# Mutations in a minibinder against the TGS domain of GTP-binding protein 1

The target is the TGS domain of GTP-binding protein 1 from Schizosaccharomyces pombe.

Target sequence: NLYRIYTKRKGEMPDFSEALIVRKGSTIEQVCNRIHRTLAEQLKYALVWGTSAKHSPQVVGLNHRVEEGDVVTIVT

Starting binder sequence: MSERQKLLERHYKLVNLIAPELSKLISDASDNEFTRVIAEIADLLYDEVMANGRLPKRVKYNIKYISKSGEKKEVDLDFEYDESDLN

Computed backbone of the complex, before any changes:
């Protein structure tokens, strides 16, 4: 099962034209690794909007599991 | 898990514990303004973890934001919590 995850820069609209495709059960760490090899180790926190978030946005770390359609901002 | 990583997990929990009170306190803020403010608090707490190896027992922060109507507003967050709430 594959999920579509969208990214946005802080203060910008999400880029819905280019989804990041990840496997069901993927974590923020794995999302970071799909973007750039050093991003996970630089992470301060991520902001998540969508089904995986208990409130909008939710502040999460590397172990947070994403869900279909989530929008993610990586803060380093 | 390292001690720093354990503190970062507690940092995320604290920010998320603050979020409902913040939502009430700046209920007239746009979603973008709310996001900016929650990120400011997250940055503050990250800096405490990285600099001091601890979270504050009480979070005090003067919030300046712009309401949905464009009015510049200022409120004080003064959030006290029990450390057991972060477990």
């Amino acid at each position: 099962n594959l999920y579509r995850i969208y990214t946005k820069r802080k203060g910008e609209m999400p880029d819905f034209s280019e989804a990041l495709i990840v496997r069901k059960g993927s974590t923020i760490e794995q999302v970071c690794n799909r973007i750039h090899r050093t991003l996970a180790e630089q992470l301060k926190y991520a902001l998540v909007w969508g089904t995986s978030a208990k409130h909008s946005p939710q502040v999460v770390g590397l172990n947070h599991r994403v869900e279909e359609g989530d929008v993610v901002t990586i803060v380093t | 898990m390292s001690e720093r990583q354990k503190l970062l997990e507690r940092h995320y929990k604290l920010v998320n514990l603050i979020a409902p009170e913040l939502s009430k306190l700046i209920s007239d803020a746009s979603d973008n303004e709310f996001t900016r403010v929650i990120a400011e608090i997250a940055d503050l707490l990250y800096d405490e973890v990285m600099a001091n190896g601890r979270l504050p027992k009480r979070v005090k922060y003067n919030i300046k934001y712009i309401s949905k109507s464009g009015e510049k507003k200022e409120v004080d967050l003064d959030f006290e919590y029990d450390e057991s709430d972060l477990n």

Every structure and binding outcome described here is computed, not measured.

1. The first candidate, I38->Y/D43->I, comes out far behind the starting design in the prediction, so the starting design remains the baseline. On the binder's second helix, D43 hydrogen-bonds to target Y45 and I38 grazes target P57, but the mutant cannot be placed reliably. Isoleucine cannot make that hydrogen bond, and the tyrosine may be too bulky; either could be responsible.

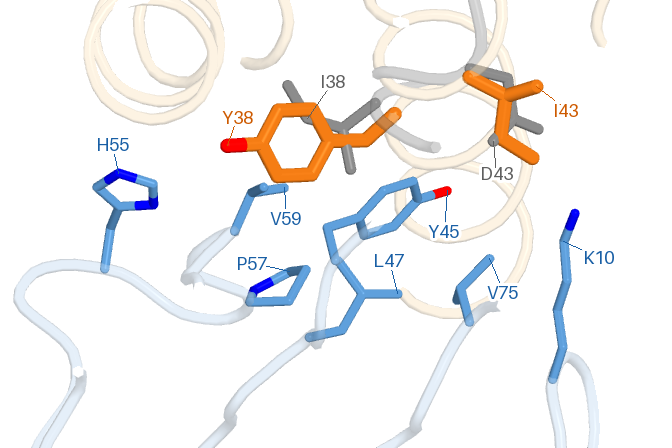
Mutations I38->Y/D43->I near target Y45, P57 and V59, with old side chains gray, new ones orange and target residues blue. These views use one predicted model apiece and draw its polar contacts as dashes; some don't hold up in repeat predictions, and the text doesn't count them.

2. Y12->S/Y46->G is expected to be a weaker binder and is set aside. On the binder's first helix, Y12 hydrogen-bonds to the backbone of target K44 and covers target Y45, V59, V60 and G61, whereas serine reaches only the valines. Glycine gives up most of binder Y46's contact with target K44. New hydrogen bonds from binder R4 to the target backbone apparently cannot replace the two rings.

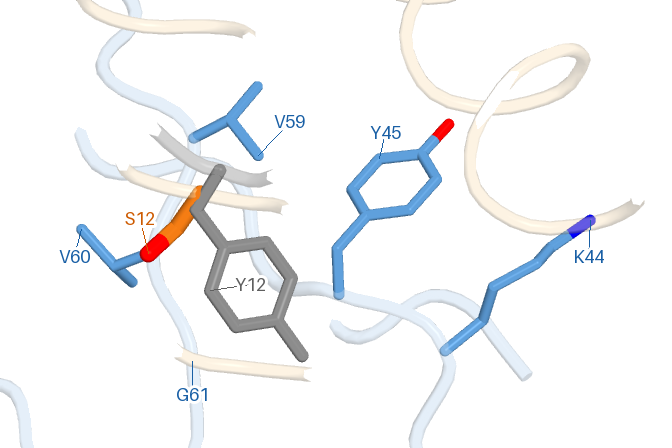
Y12->S beside target K44, Y45, V59, V60 and G61.

3. With V15->I/N16->S/F34->I/A42->Y, the candidate falls far behind in the prediction and is dropped. Binder V15 and N16 normally meet target V59, binder F34 meets target P57, and binder A42 meets target Y45. The mutant's placement is uncertain, perhaps because serine is too short to reach the target backbone or because tyrosine overfills the space of an alanine.

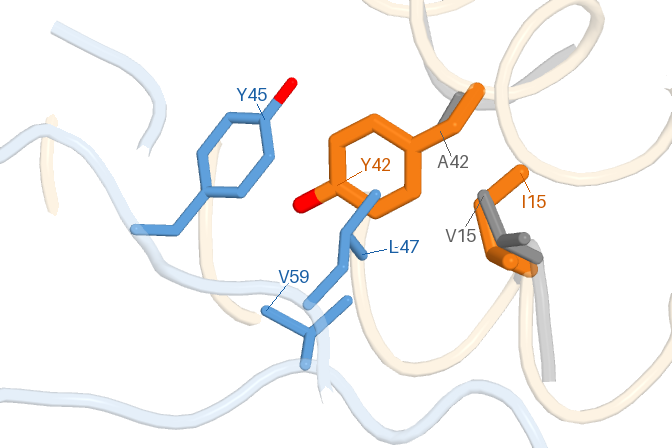
A42->Y/V15->I with target Y45, L47 and V59, the old binder superimposed on the new pose.

4. Y12->W/A39->Y is expected to bind much more weakly and is also discarded. Both positions supply hydrogen bonds: binder Y12 to target K44, and the backbone of binder A39 to target Y45. No dependable binding mode emerges with the larger side chains, which may keep the helices from seating closely.

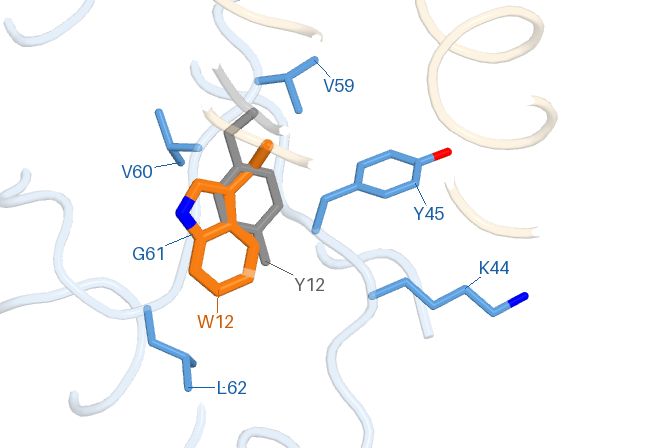
Y12->W among target K44, Y45 and V59 to L62.

5. Y12->Q/V15->Y/T35->V/Y46->Q comes out far behind in the prediction, leaving the baseline unchanged. It removes both binder tyrosines that contact target K44, enlarges the residue facing target V59, and takes a hydroxyl from beside target W49 and P57. The resulting complex is too uncertain to show which change matters most.

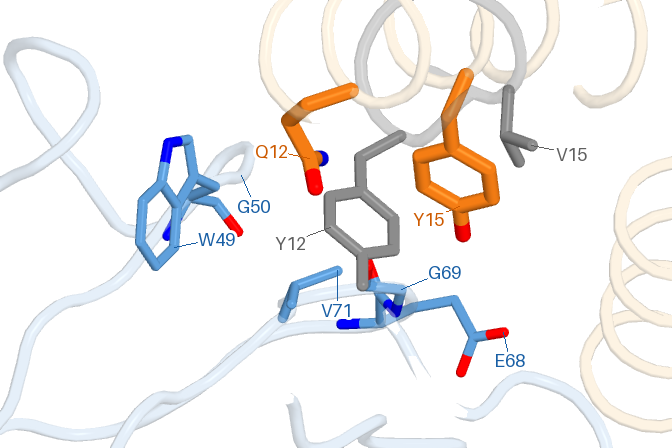
Y12->Q/V15->Y with target W49, E68 and V71, the old binder overlaid on the new pose.

6. For V15->R/A39->Y, the expectation is a much weaker binder, and neither mutation is kept. Binder V15 makes a nonpolar contact with target V59, a plausibly poor setting for a long, charged arginine. Tyrosine at binder position 39 again accompanies an ill-defined complex, though it is never tested alone.

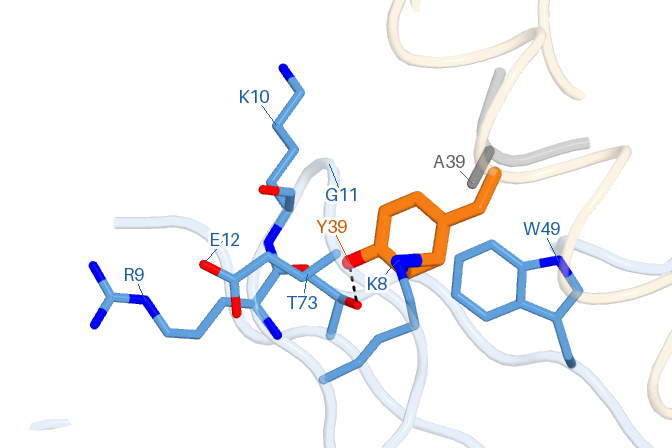
A39->Y with target K8, K10 and W49, the old binder aligned to the new pose.

7. Y12->M/A42->R lands far behind in the prediction and is rejected. Both original residues rest against target Y45, and no convincing arrangement is found without them. Methionine lacks tyrosine's flat ring and hydroxyl, while arginine may not fit where alanine's methyl group sits.

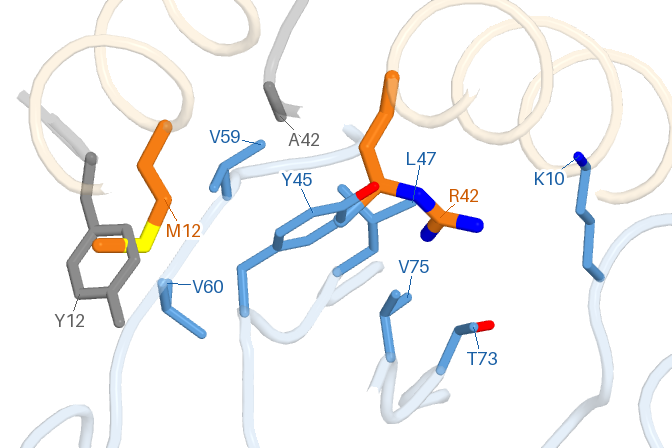
Y12->M/A42->R near target Y45, L47, V59 and V60.

8. L25->K/A39->E comes out ahead in the prediction and becomes the baseline. Binder E39 keeps the backbone hydrogen bond to target Y45, adds packing against target K10 and L47, and forms a salt bridge with that lysine. Binder D43 now pairs with target K10 as well. Binder position 25 has no lasting target contact before or after, so the glutamate is the likelier contributor, although the two mutations are not separated.

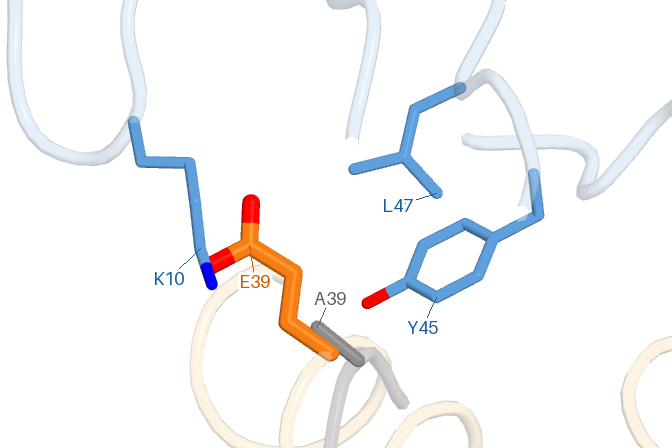
A39->E beside target K10, Y45 and L47.

9. N16->S/D43->L is expected to be a far weaker binder than the new baseline and is not retained. Binder N16 lies against target H55 and V59 and hydrogen-bonds to the latter's backbone, which serine may not reach. Leucine can reproduce neither binder D43's salt bridge to target K10 nor its hydrogen bond to target Y45. Losing polar anchors on both helices could explain why the mutant has no well-defined placement.

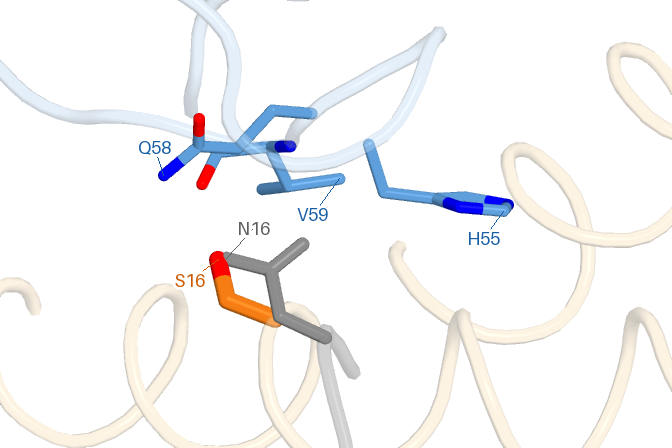
N16->S next to target H55, Q58 and V59.

10. The prediction puts P20->N/K72->E behind, and the baseline stands. Neither position contacts the target consistently. Elsewhere, binder D43 stops packing against target Y45, while binder E39 gains a salt bridge to target K8 and a hydrogen bond to the backbone of target G11. These mixed, indirect shifts do not clearly explain the result.

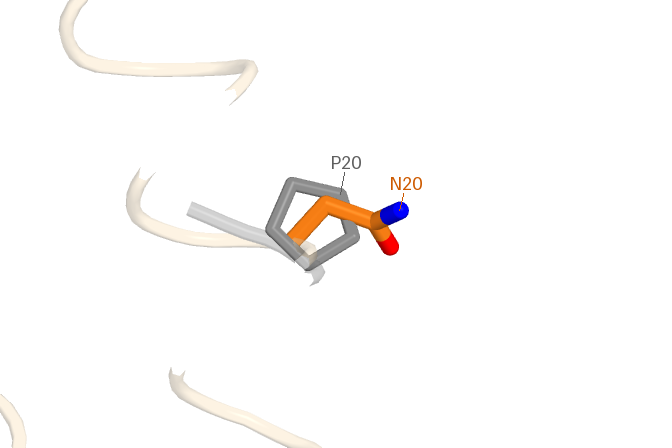
P20->N, with no target residue near enough to draw.

11. N16->Y/E39->Q is expected to bind much more weakly and is dropped. The tyrosine lies against target K54, H55 and Q58 but lacks asparagine's bond to the backbone of target V59, a residue that binder Y12 also leaves. Glutamine hydrogen-bonds to target Y45 and still touches target K10, but has no charge for a salt bridge. Contacts gained elsewhere seem not to offset these losses.

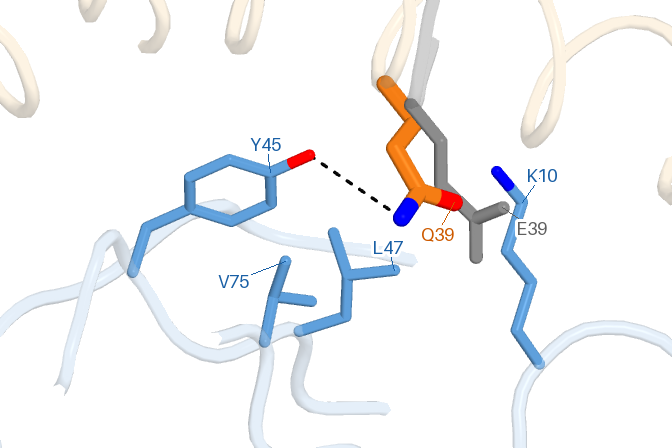
E39->Q with target K10, Y45, L47 and V75.

12. E21->R/E39->A/E40->L/S67->N trails far behind in the prediction and is not adopted. Only binder position 39 steadily touches the target, and returning it to alanine removes the contacts with target K10 and L47. Binder Y12 and N16 also lose their packing against target V59. This fits a useful role for E39, though the other mutations may contribute.

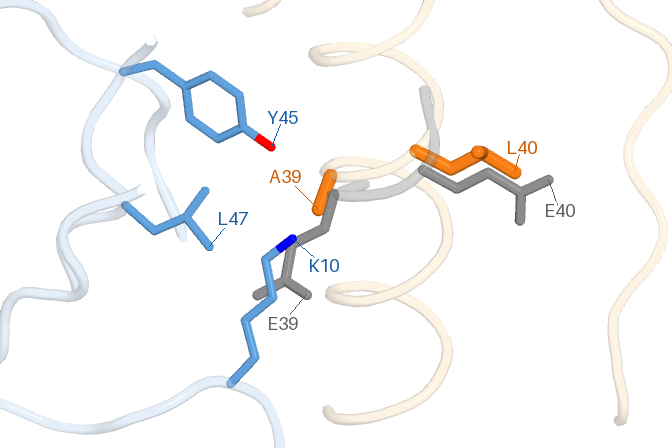
E39->A/E40->L near target K10, Y45 and L47.

13. P20->N/D31->E/E48->Y/N62->K is expected to be a stronger binder, and all four mutations enter the baseline. The longer binder E31 just brushes target W49, while the other three make no persistent target contact, so the contacts explain little. P20->N also appears in candidate 10, with the opposite outcome, leaving its own effect unresolved.

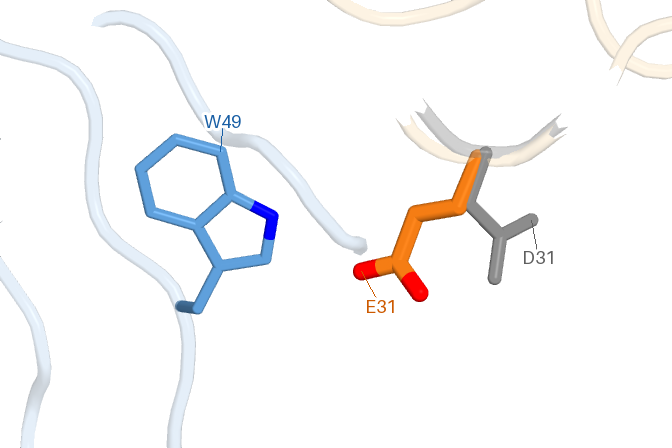
D31->E beside target W49.

14. M1->T/E9->K/E39->Y/A42->Q comes out far behind in the prediction and is discarded. Binder M1 and E9 only skim the target near its N63, whereas binder E39 sits against target K10 and L47, and binder A42 against target Y45. The mutant cannot be positioned with confidence; lost negative charge and crowding around target Y45 are plausible causes.

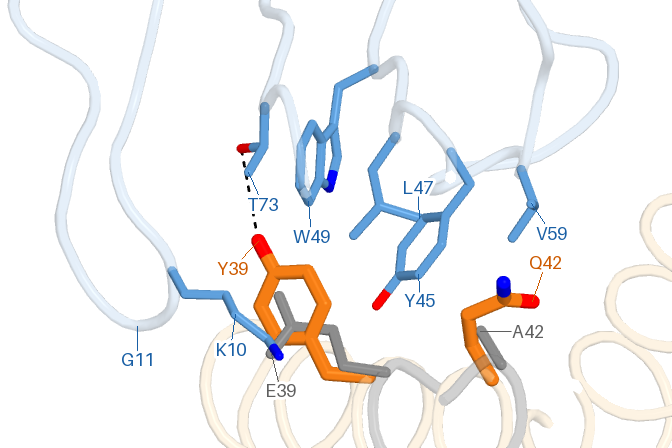
E39->Y/A42->Q among target K10, Y45, L47 and W49.

15. H11->M/D85->L moves ahead in the prediction and is carried forward. Binder H11 lightly touches target Y45, and the methionine instead grazes target K44. Binder position 85, in a loop, makes no sustained target contact in either form. A flexible nonpolar chain may suit the hydrocarbon part of the lysine, but so faint a contact cannot establish the cause.

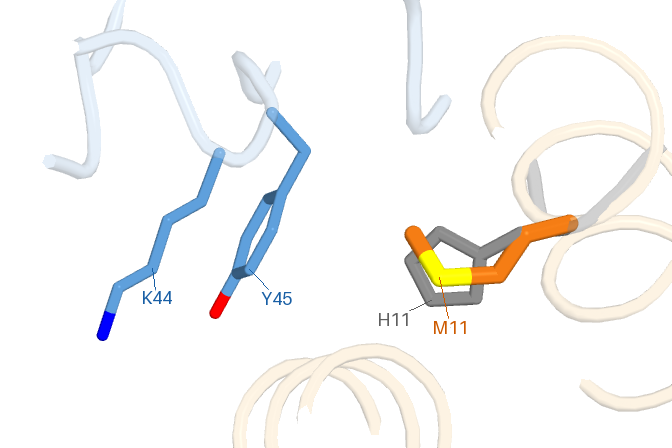
H11->M near target K44 and Y45.

16. E21->R/R54->S/K60->I/K64->E comes out about level in the prediction, so the baseline is kept. None of these positions engages the target steadily before or after, which may be why such a substantial change in charge is tolerated.

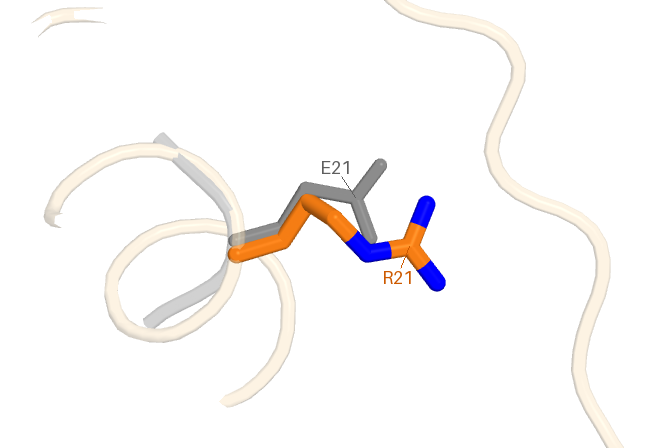
E21->R, with no target residue within drawing distance.

The best design overall is candidate 15, which carries H11->M/P20->N/L25->K/D31->E/A39->E/E48->Y/N62->K/D85->L. It comes out far ahead of the starting design in the prediction, and its interface is modelled with confidence.

Final binder sequence: MSERQKLLERMYKLVNLIANELSKKISDASENEFTRVIEEIADLLYDYVMANGRLPKRVKYKIKYISKSGEKKEVDLDFEYDESLLN

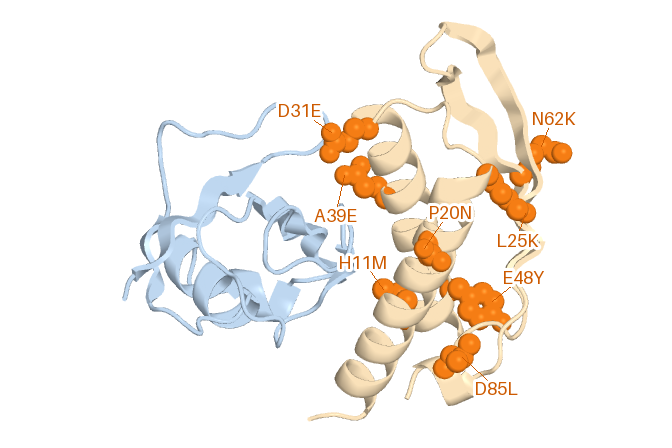
The final complex, with the target pale blue, the binder pale orange and side chains that differ from the start as orange spheres.

The predictions favor a binder whose two helices cover the target strands bearing Y45 and V59. On the first helix, they favor tyrosine at position 12 for broad packing and a hydrogen bond to the backbone of target K44, a compact nonpolar residue at 15 against target V59, and asparagine at 16 to bond with that valine's backbone. On the second, binder F34, T35 and Y46 rest against target P57, W49 and K44 respectively, and a small alanine at 42 leaves room for target Y45.

Acidic side chains are favored at binder positions 39 and 43, near target K10. In the final model, binder D43 holds the salt bridge and hydrogen-bonds to target Y45, while binder E39 packs against target K10 and L47. The predictions disfavor candidates that replace binder Y12 or N16, remove either acid, or put aromatic bulk at 38 or 39 or a larger side chain at 42. Because every candidate combines mutations, these preferences are inferred from recurring patterns rather than established one position at a time.